Biochemist: An arginine in a target loop sits among tyrosines and aspartates from our nanobody. The target is a rhodanese domain-containing protein from Abiotrophia.

Target sequence: MRELADLRAVEDFKAQNPEGLVIDVRSQADYEEGHMEGALHHPEETILTDLADRDKTLPIAVYCNRGIKSRRVAQSLEAAGFSNIYNYTPGLKG

Starting nanobody: EVQLVESGGGLVQAGGSLRLSCAASGFTFPIDEMYWYRQAPGKEREWVAAISSGGITNYADSVKGRFTISRDNSKNTVYLQMNSLKPEDTAVYYCNVDVRDPSGREYDYWGQGTQVTVSS

This is the structural model for those sequences.
């Protein structure tokens, strides 16, 4: 996967990939409390099923609170054949 | 009282092994994610390994293949098996855990750390 080192990199990802997805992989409670503007919610436990019918070349950026769970999710997506995965490394809690 | 107590640190020669433990007590909610971090002198604290409550693991690239994280949920204890140790693994190792209360508020807690020193 590729790493997004800060919020500017996330905004550049969105600008360069208007068809791309930004996905929050945290719990529903975390997502409801606050999330990146425009982010979809697909928890780690369901994301592979949720995205099963998506184009595997689709640009996807994943994030969580620390960038650690989302790194694991990014690896799982790559193992499932997704070729254009990004991880937001800092996470929402820095 | 919530406590995280690391143990198992020490002095070891390069190529050697150590097993760290972190025992968690006093938590009123299940511990979700458990982590190991480390901090070498003059460097920022860095993530080493994580394990979910379901046993799913991931590792920093610098330790992958040499370190193994595991947990015993019945004892609220996380372990770090460190093999093929290198001098650059010298650091204070910290455990860290996530809990979430019923209101949705997330807390994380840190242990006091255990020193690992790898001599050449």
């Amino acid at each position: 996967m590729r790493e997004l080192a800060d919020l500017r990199a996330v905004e550049d990802f969105k600008a360069q990939n208007p068809e791309g997805l930004v996905i929050d992989v945290r719990s529903q409670a975390d997502y409801e409390e606050g999330h990146m503007e425009g982010a979809l919610h697909h928890p780690e436990e369901t994301i592979l099923t949720d995205l099963a019918d998506r184009d595997k070349t689709l640009p996807i950026a994943v994030y969580c609170n620390r960038g650690i769970k989302s790194r694991r999710v990014a690896q799982s997506l790559e193992a499932a054949g997704f070729s254009n995965i990004y991880n937001y490394t800092p996470g929402l809690k820095g | 009282e919530v406590q995280l107590v690391e143990s198992g640190g020490g002095l070891v020669q390069a190529g050697g092994s150590l097993r760290l433990s972190c025992a968690a007590s006093g938590f009123t909610f299940p511990i979700d994610e458990m982590y190991w971090y480390r901090q070498a002198p003059g460097k920022e604290r860095e993530w080493v390994a994580a394990i979910s409550s379901g046993g799913i693991t991931n590792y920093a690239d610098s330790v992958k293949g040499r370190f193994t994280i595991s947990r015993d949920n019945s004892k609220n204890t996380v372990y770090l098996q460190m093999n093929s140790l290198k001098p650059e693994d010298t650091a204070v190792y910290y455990c860290n855990v996530d809990v979430r209360d019923p209101s949705g508020r997330e807390y994380d807690y840190w242990g006091q750390g255990t020193q690992v020193t790898v001599s050449s």

Structural biologist: That is the target's Arg66, numbering each chain sequentially. Beside it, a helix presents Ile68, Lys69, Arg71 and Arg72, so the site is largely positive. All structures and binding effects here are computed predictions, not laboratory measurements. Each variant is compared with the template, the best design so far.

Biochemist: What is the predicted impact of Arg100 to Leu, in CDR3?

Structural biologist: Binding strength decreases. Arg100 forms a salt bridge with the target's Asp30, whereas leucine finds no lasting partner. New contacts with the target's Lys69 apparently cannot offset that loss and the loss of Asn58's hydrogen bonds.

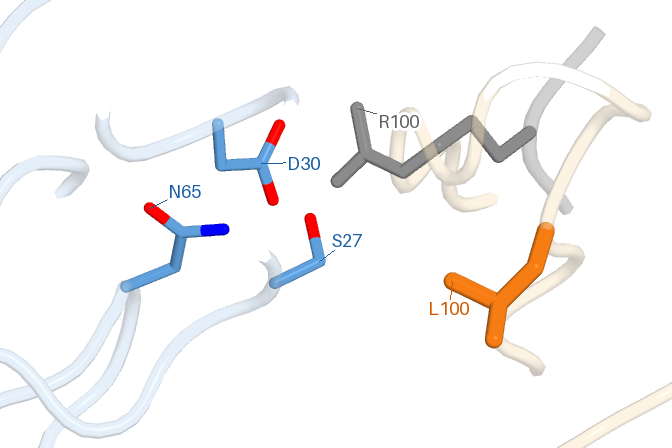
Arg100 to Leu, with the old side chain gray, the new one orange, and target Ser27, Asp30 and Asn65 blue. Throughout, dashed lines are the polar contacts of just the one model drawn; only those that persist from model to model count as bonds in the text.

Biochemist: Is the variant with Asn58 to Gln in CDR2 and Asp108 to Tyr in CDR3 a stronger binder?

Structural biologist: Yes, it is predicted stronger, and becomes the template. Gln58 keeps the hydrogen bonds to the target's Arg72 and Ile68 backbone. Position 108 trades a salt bridge with the target's Arg66 for packing against it and a hydrogen bond to Asn65. The binder's Asp32 also pairs with the target's Lys69. Neither change can take sole credit.

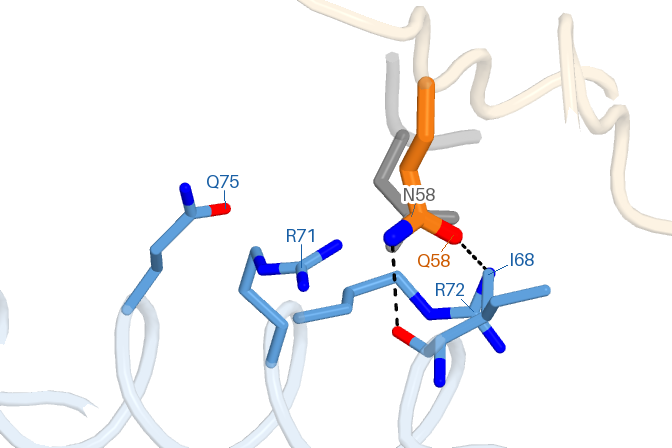
Asn58 to Gln beside target Ile68, Arg71 and Arg72.

Biochemist: Any binding benefit from Asp32 to Tyr, in CDR1, with Gln58 to Glu?

Structural biologist: None; they are a large predicted liability. No reliable complex emerges. Tyrosine cannot reproduce Asp32's salt bridge with the target's Lys69, and glutamate cannot donate a hydrogen bond to the Ile68 backbone, so either could be responsible.

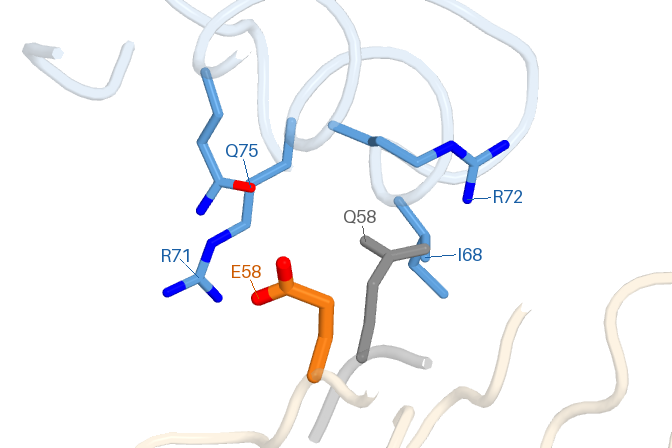
Gln58 to Glu near target Ile68, Arg71 and Arg72.

Biochemist: Would you expect Tyr35 to Arg, in CDR1, with Tyr108 to Pro to loosen the hold?

Structural biologist: Yes, the predicted hold loosens greatly, leaving the binder's placement uncertain. The template's rings rest against the target's Ile68 and Arg66. Arginine brings positive charge to a positive patch, and proline constrains the backbone; both are plausible culprits.

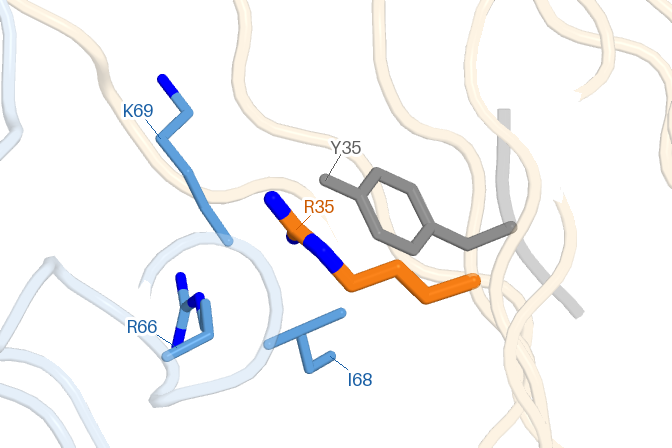
Tyr35 to Arg near target Arg66, Ile68 and Lys69.

Biochemist: Is the binder improved by Glu33 to Leu, in CDR1?

Structural biologist: It appears not; predicted binding worsens sharply. Leucine still lies against the target's Lys69 but gives up the salt bridge to Arg72. The binder's Asp32 switches from Lys69 to Arg72, while Gln58 leaves Arg72 for Arg71. On this template, the rearrangement seems costly.

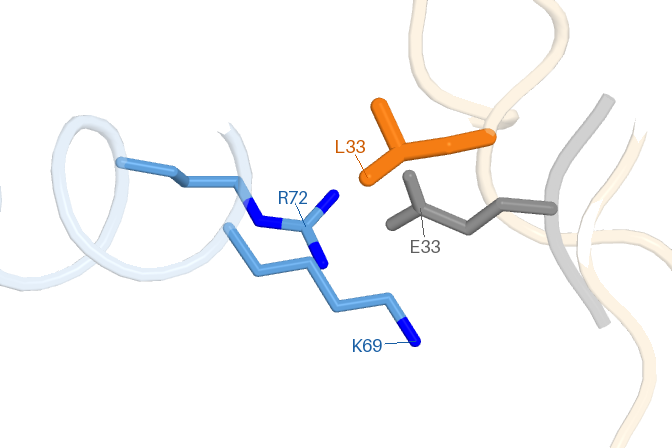
Glu33 to Leu beside target Lys69 and Arg72.

Biochemist: How does Tyr108 to Ile affect binding?

Structural biologist: Predicted strength decreases. Isoleucine touches the target's Arg66 and Lys93 but loses contact with Asn65, and the binder's Tyr37 stops packing against Arg66. A flat ring may suit the arginine better than a branched chain.

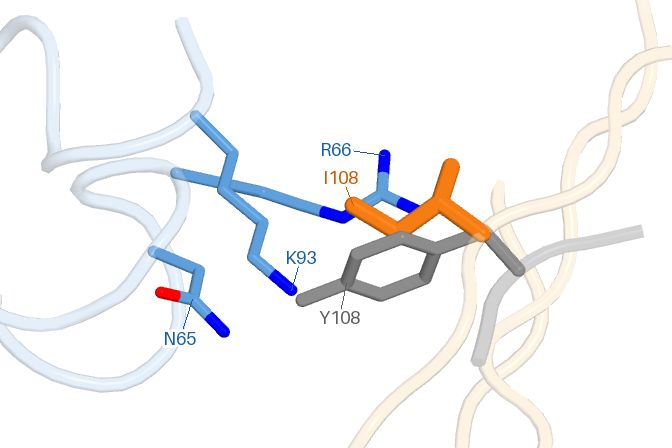
Tyr108 to Ile among target Asn65, Arg66 and Lys93.

Biochemist: Is Gly104 to Arg, in CDR3, stronger than the template?

Structural biologist: No, it is predicted far weaker. Glycine's backbone hydrogen-bonds to the target's Ser27, while arginine makes no persistent contact. The binder's Asp98 and Glu106 also lose their links to the target's Lys69 and Asn65, respectively, suggesting a disturbed loop.

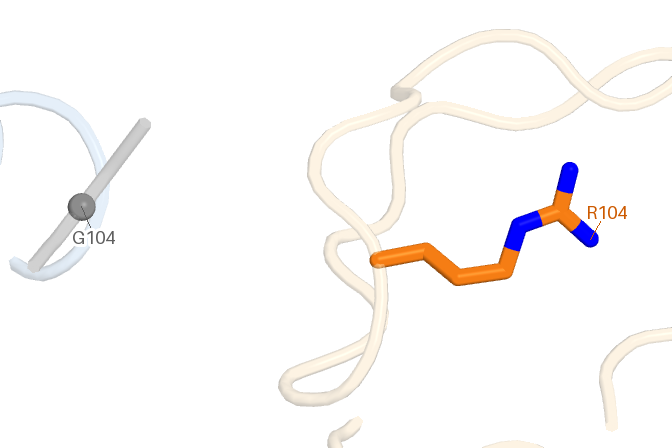
Gly104 to Arg, with the old binder laid onto the new pose and no target residue close enough to draw.

Biochemist: Any benefit from Tyr108 to Phe?

Structural biologist: No predicted benefit, no harm, so tyrosine stays. Phenylalanine loses the hydrogen bond to the target's Asn65 but packs against both Asn65 and Arg66. The hydroxyl therefore looks dispensable.

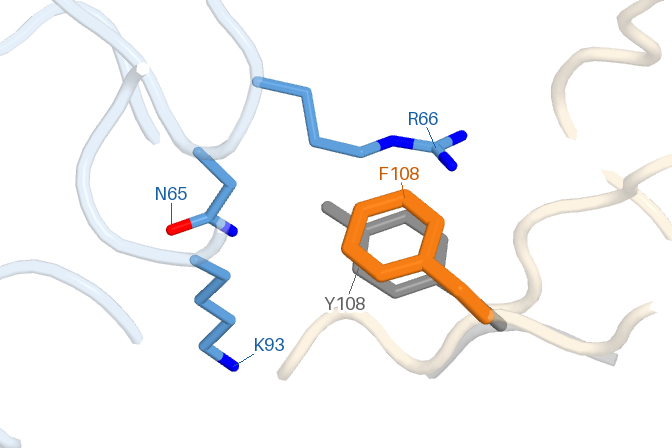
Tyr108 to Phe among target Asn65, Arg66 and Lys93.

Biochemist: Would Tyr107 to Ile, also in CDR3, loosen the hold?

Structural biologist: No, it is predicted to tighten it, and this becomes the template. Neither side chain consistently touches the target, so the contacts do not explain the gain.

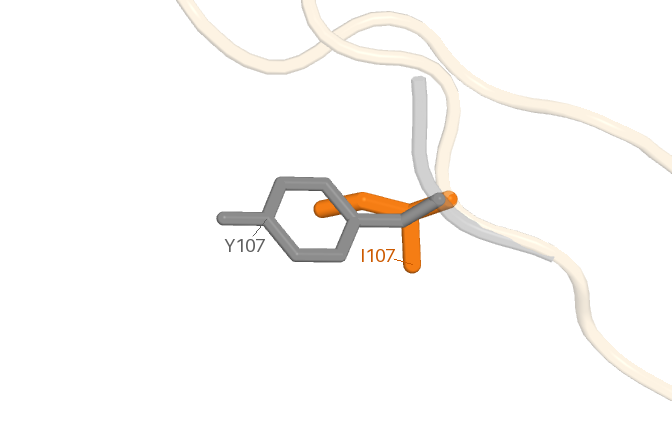
Tyr107 to Ile, with no target residue close enough to draw.

Biochemist: Is the binder improved by Ile56 to Thr, in CDR2, with Tyr108 to Ser?

Structural biologist: It appears not; predicted binding is much worse. Position 56 only grazes the target's Arg72 either way. Serine hydrogen-bonds to the target's Arg66 but loses the ring's packing and the bond to Asn65. I suspect the missing ring, though the changes are not separated.

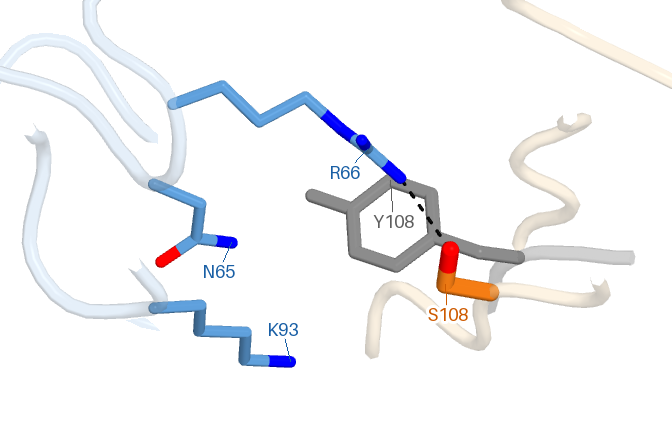
Tyr108 to Ser near target Asn65, Arg66 and Lys93.

Biochemist: What is the impact of Asp98 to His, in CDR3?

Structural biologist: Predicted strength falls steeply, and no dependable binding arrangement is found. Aspartate pairs with the target's Lys69; the bulkier, mostly neutral histidine probably cannot replace that attraction.

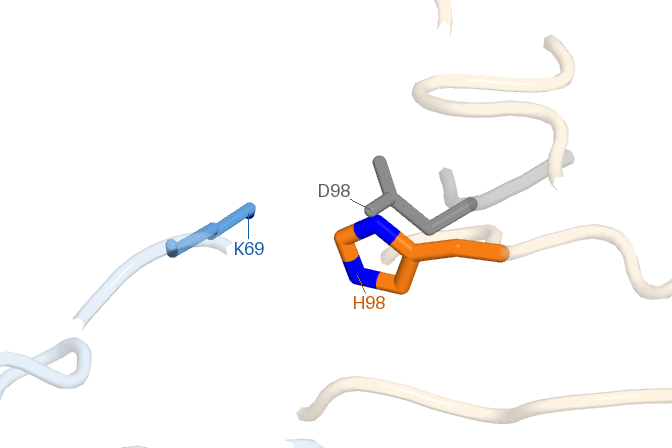
Asp98 to His near target Lys69.

Biochemist: Is Asn96 to His, in the same loop, a stronger binder?

Structural biologist: No, far weaker in the prediction. Asparagine hydrogen-bonds to the target's Arg66, which histidine merely brushes. The binder's framework Tyr37 loses its grip on Arg66 too, so the larger side chain may disrupt the whole cradle.

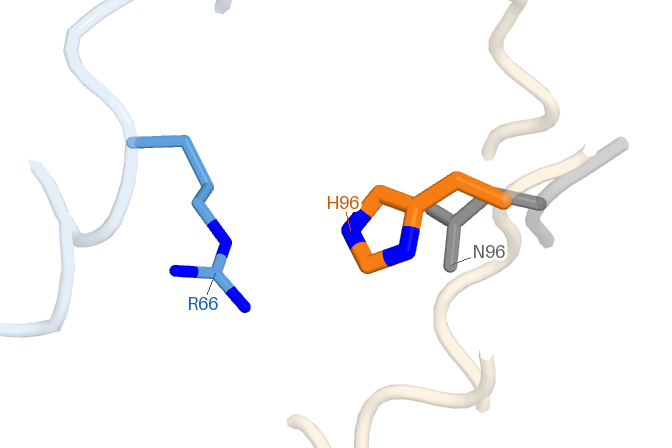
Asn96 to His beside target Arg66.

Biochemist: Any benefit from Asp32 to Tyr with Asp98 to Asn?

Structural biologist: None; the predicted penalty is severe, with no trustworthy complex. Both aspartates form salt bridges with the target's Lys69, and both replacements are neutral. Lost charge is the likely cause, though I cannot apportion it.

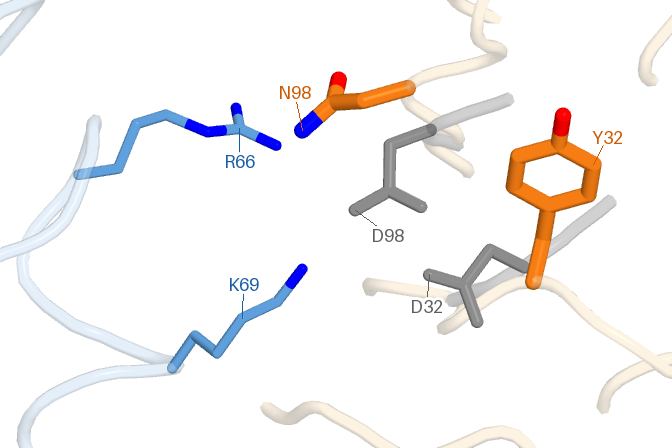
Asp32 to Tyr and Asp98 to Asn near target Arg66 and Lys69.

Biochemist: Would you expect Glu33 to Leu to loosen the present template's hold?

Structural biologist: No, here the predicted hold tightens, and we keep the change. The binder's Glu33 pairs with the target's Arg72 but also lies near the target's like-charged Glu44. Leucine removes that repulsion and now packs against both Lys69 and Arg72, while Asp32 again takes over the salt bridge and Gln58 turns to Arg71. Only Ile107 distinguishes this from the earlier leucine variant. The added packing may explain the reversal, but how Ile107 would bring it about is unclear.

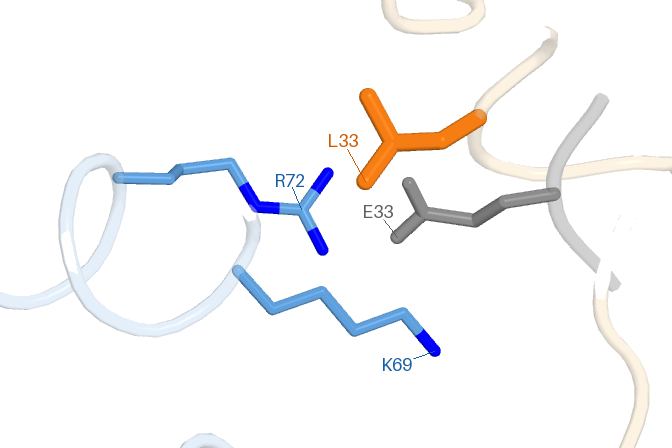
Glu33 to Leu beside target Lys69 and Arg72.

Biochemist: Is the binder improved by Ser103 to Ala with Gly104 to Ala, both in CDR3?

Structural biologist: It appears not; predicted binding deteriorates badly. The light touch on the target's Ala29 and the backbone bond to Ser27 both survive, so local contacts explain little. Elsewhere, Tyr37's packing and Asp98's salt bridge with the target's Arg66 disappear, perhaps because the loop shifts.

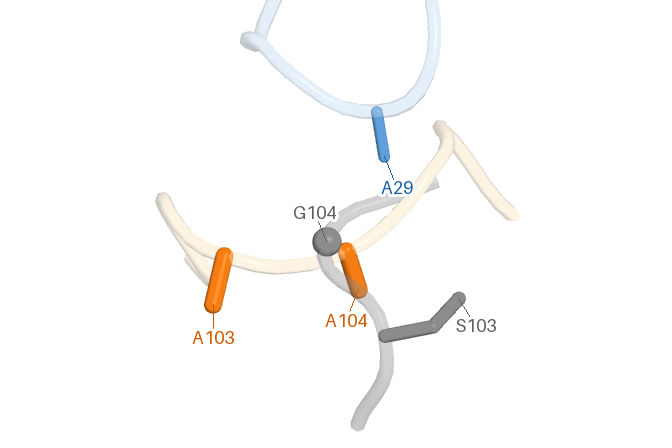
Ser103 to Ala and Gly104 to Ala near target Ala29.

Biochemist: What does Tyr108 to Trp do to binding?

Structural biologist: Predicted strength is essentially unaffected, so the template stands. Tryptophan preserves the packing against the target's Arg66 and also reaches Lys93, without evident reward. Any of the three aromatic side chains tried seems to serve.

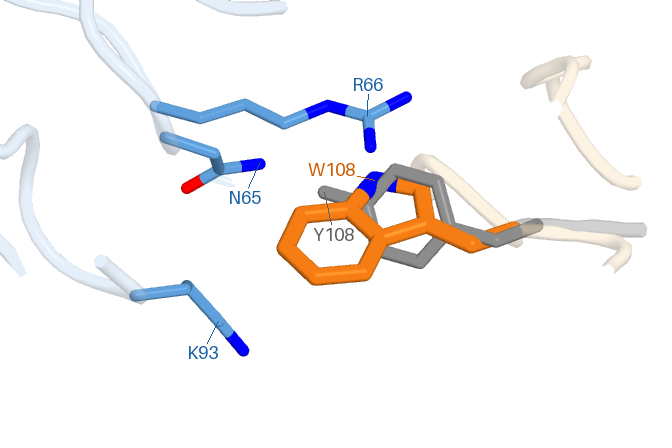
Tyr108 to Trp among target Asn65, Arg66 and Lys93.

Biochemist: Is Ser52 to Lys, in CDR2, stronger than the template?

Structural biologist: No, it is modelled as much weaker. Serine sits at the edge of the target's Arg72, where lysine adds a like charge. The binder's Asp32 and Leu33 both lose contact with Arg72, consistent with repulsion.

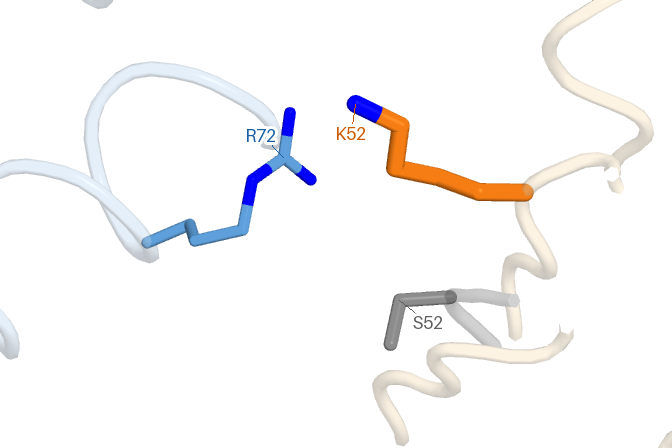
Ser52 to Lys beside target Arg72.

Biochemist: Any benefit from Asp32 to Gln with Gly104 to Met?

Structural biologist: None; the predicted harm is large, and the binder has no convincing placement. Glutamine lacks the charge that pairs Asp32 with the target's Arg72, and methionine may distort the backbone that bonds to Ser27. Either could account for it.

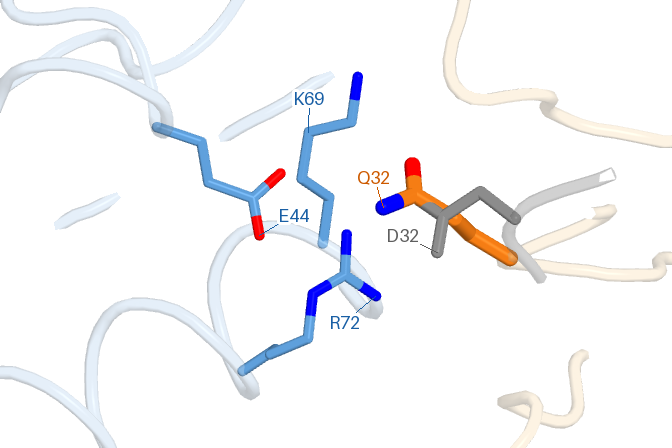
Asp32 to Gln near target Glu44, Lys69 and Arg72.

Biochemist: Which design comes out best overall?

Structural biologist: The one carrying Glu33 to Leu, Asn58 to Gln, Tyr107 to Ile and Asp108 to Tyr. It is predicted to bind far better than the start, with a confidently modelled interface.

Final nanobody: EVQLVESGGGLVQAGGSLRLSCAASGFTFPIDLMYWYRQAPGKEREWVAAISSGGITQYADSVKGRFTISRDNSKNTVYLQMNSLKPEDTAVYYCNVDVRDPSGREIYYWGQGTQVTVSS

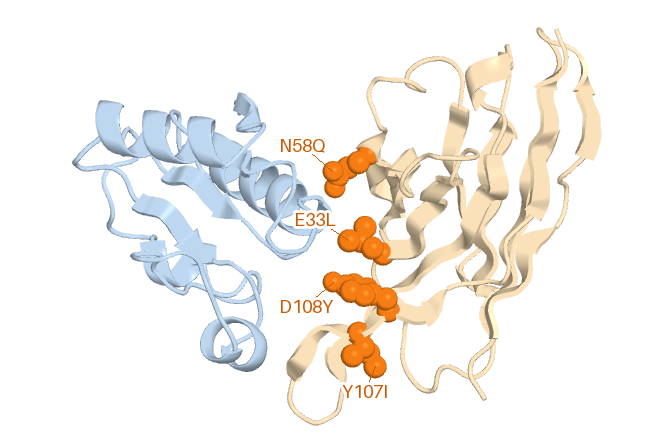
The final complex, with the target pale blue, the binder pale orange and the changed side chains as orange spheres.

Biochemist: So what does this target want from a binder?

Structural biologist: The predictions favor a cradle for the target's Arg66: hydrogen bonds from the binder's Tyr37 and Asn96, packing from Tyr35, and an aromatic ring at 108. The binder's Tyr35 and Trp47 cover the target's Ile68, while Gln58 bonds to its backbone and to Arg71.

They also favor complementary charges: binder Asp98 for the target's Arg66 and Lys69, Asp32 for Arg72, and Arg100 for a nearby acid, finally Glu45. Leucine at binder position 33 suits the long side chains of Lys69 and Arg72, but is favored only alongside Ile107.

They argue against positive charge at binder position 52, histidine at 96 or 98, and a nonaromatic replacement for Tyr108. Keep Gly104 and Asp32 too: every variant replacing either fares much worse in the predictions, although Asp32 is never changed alone.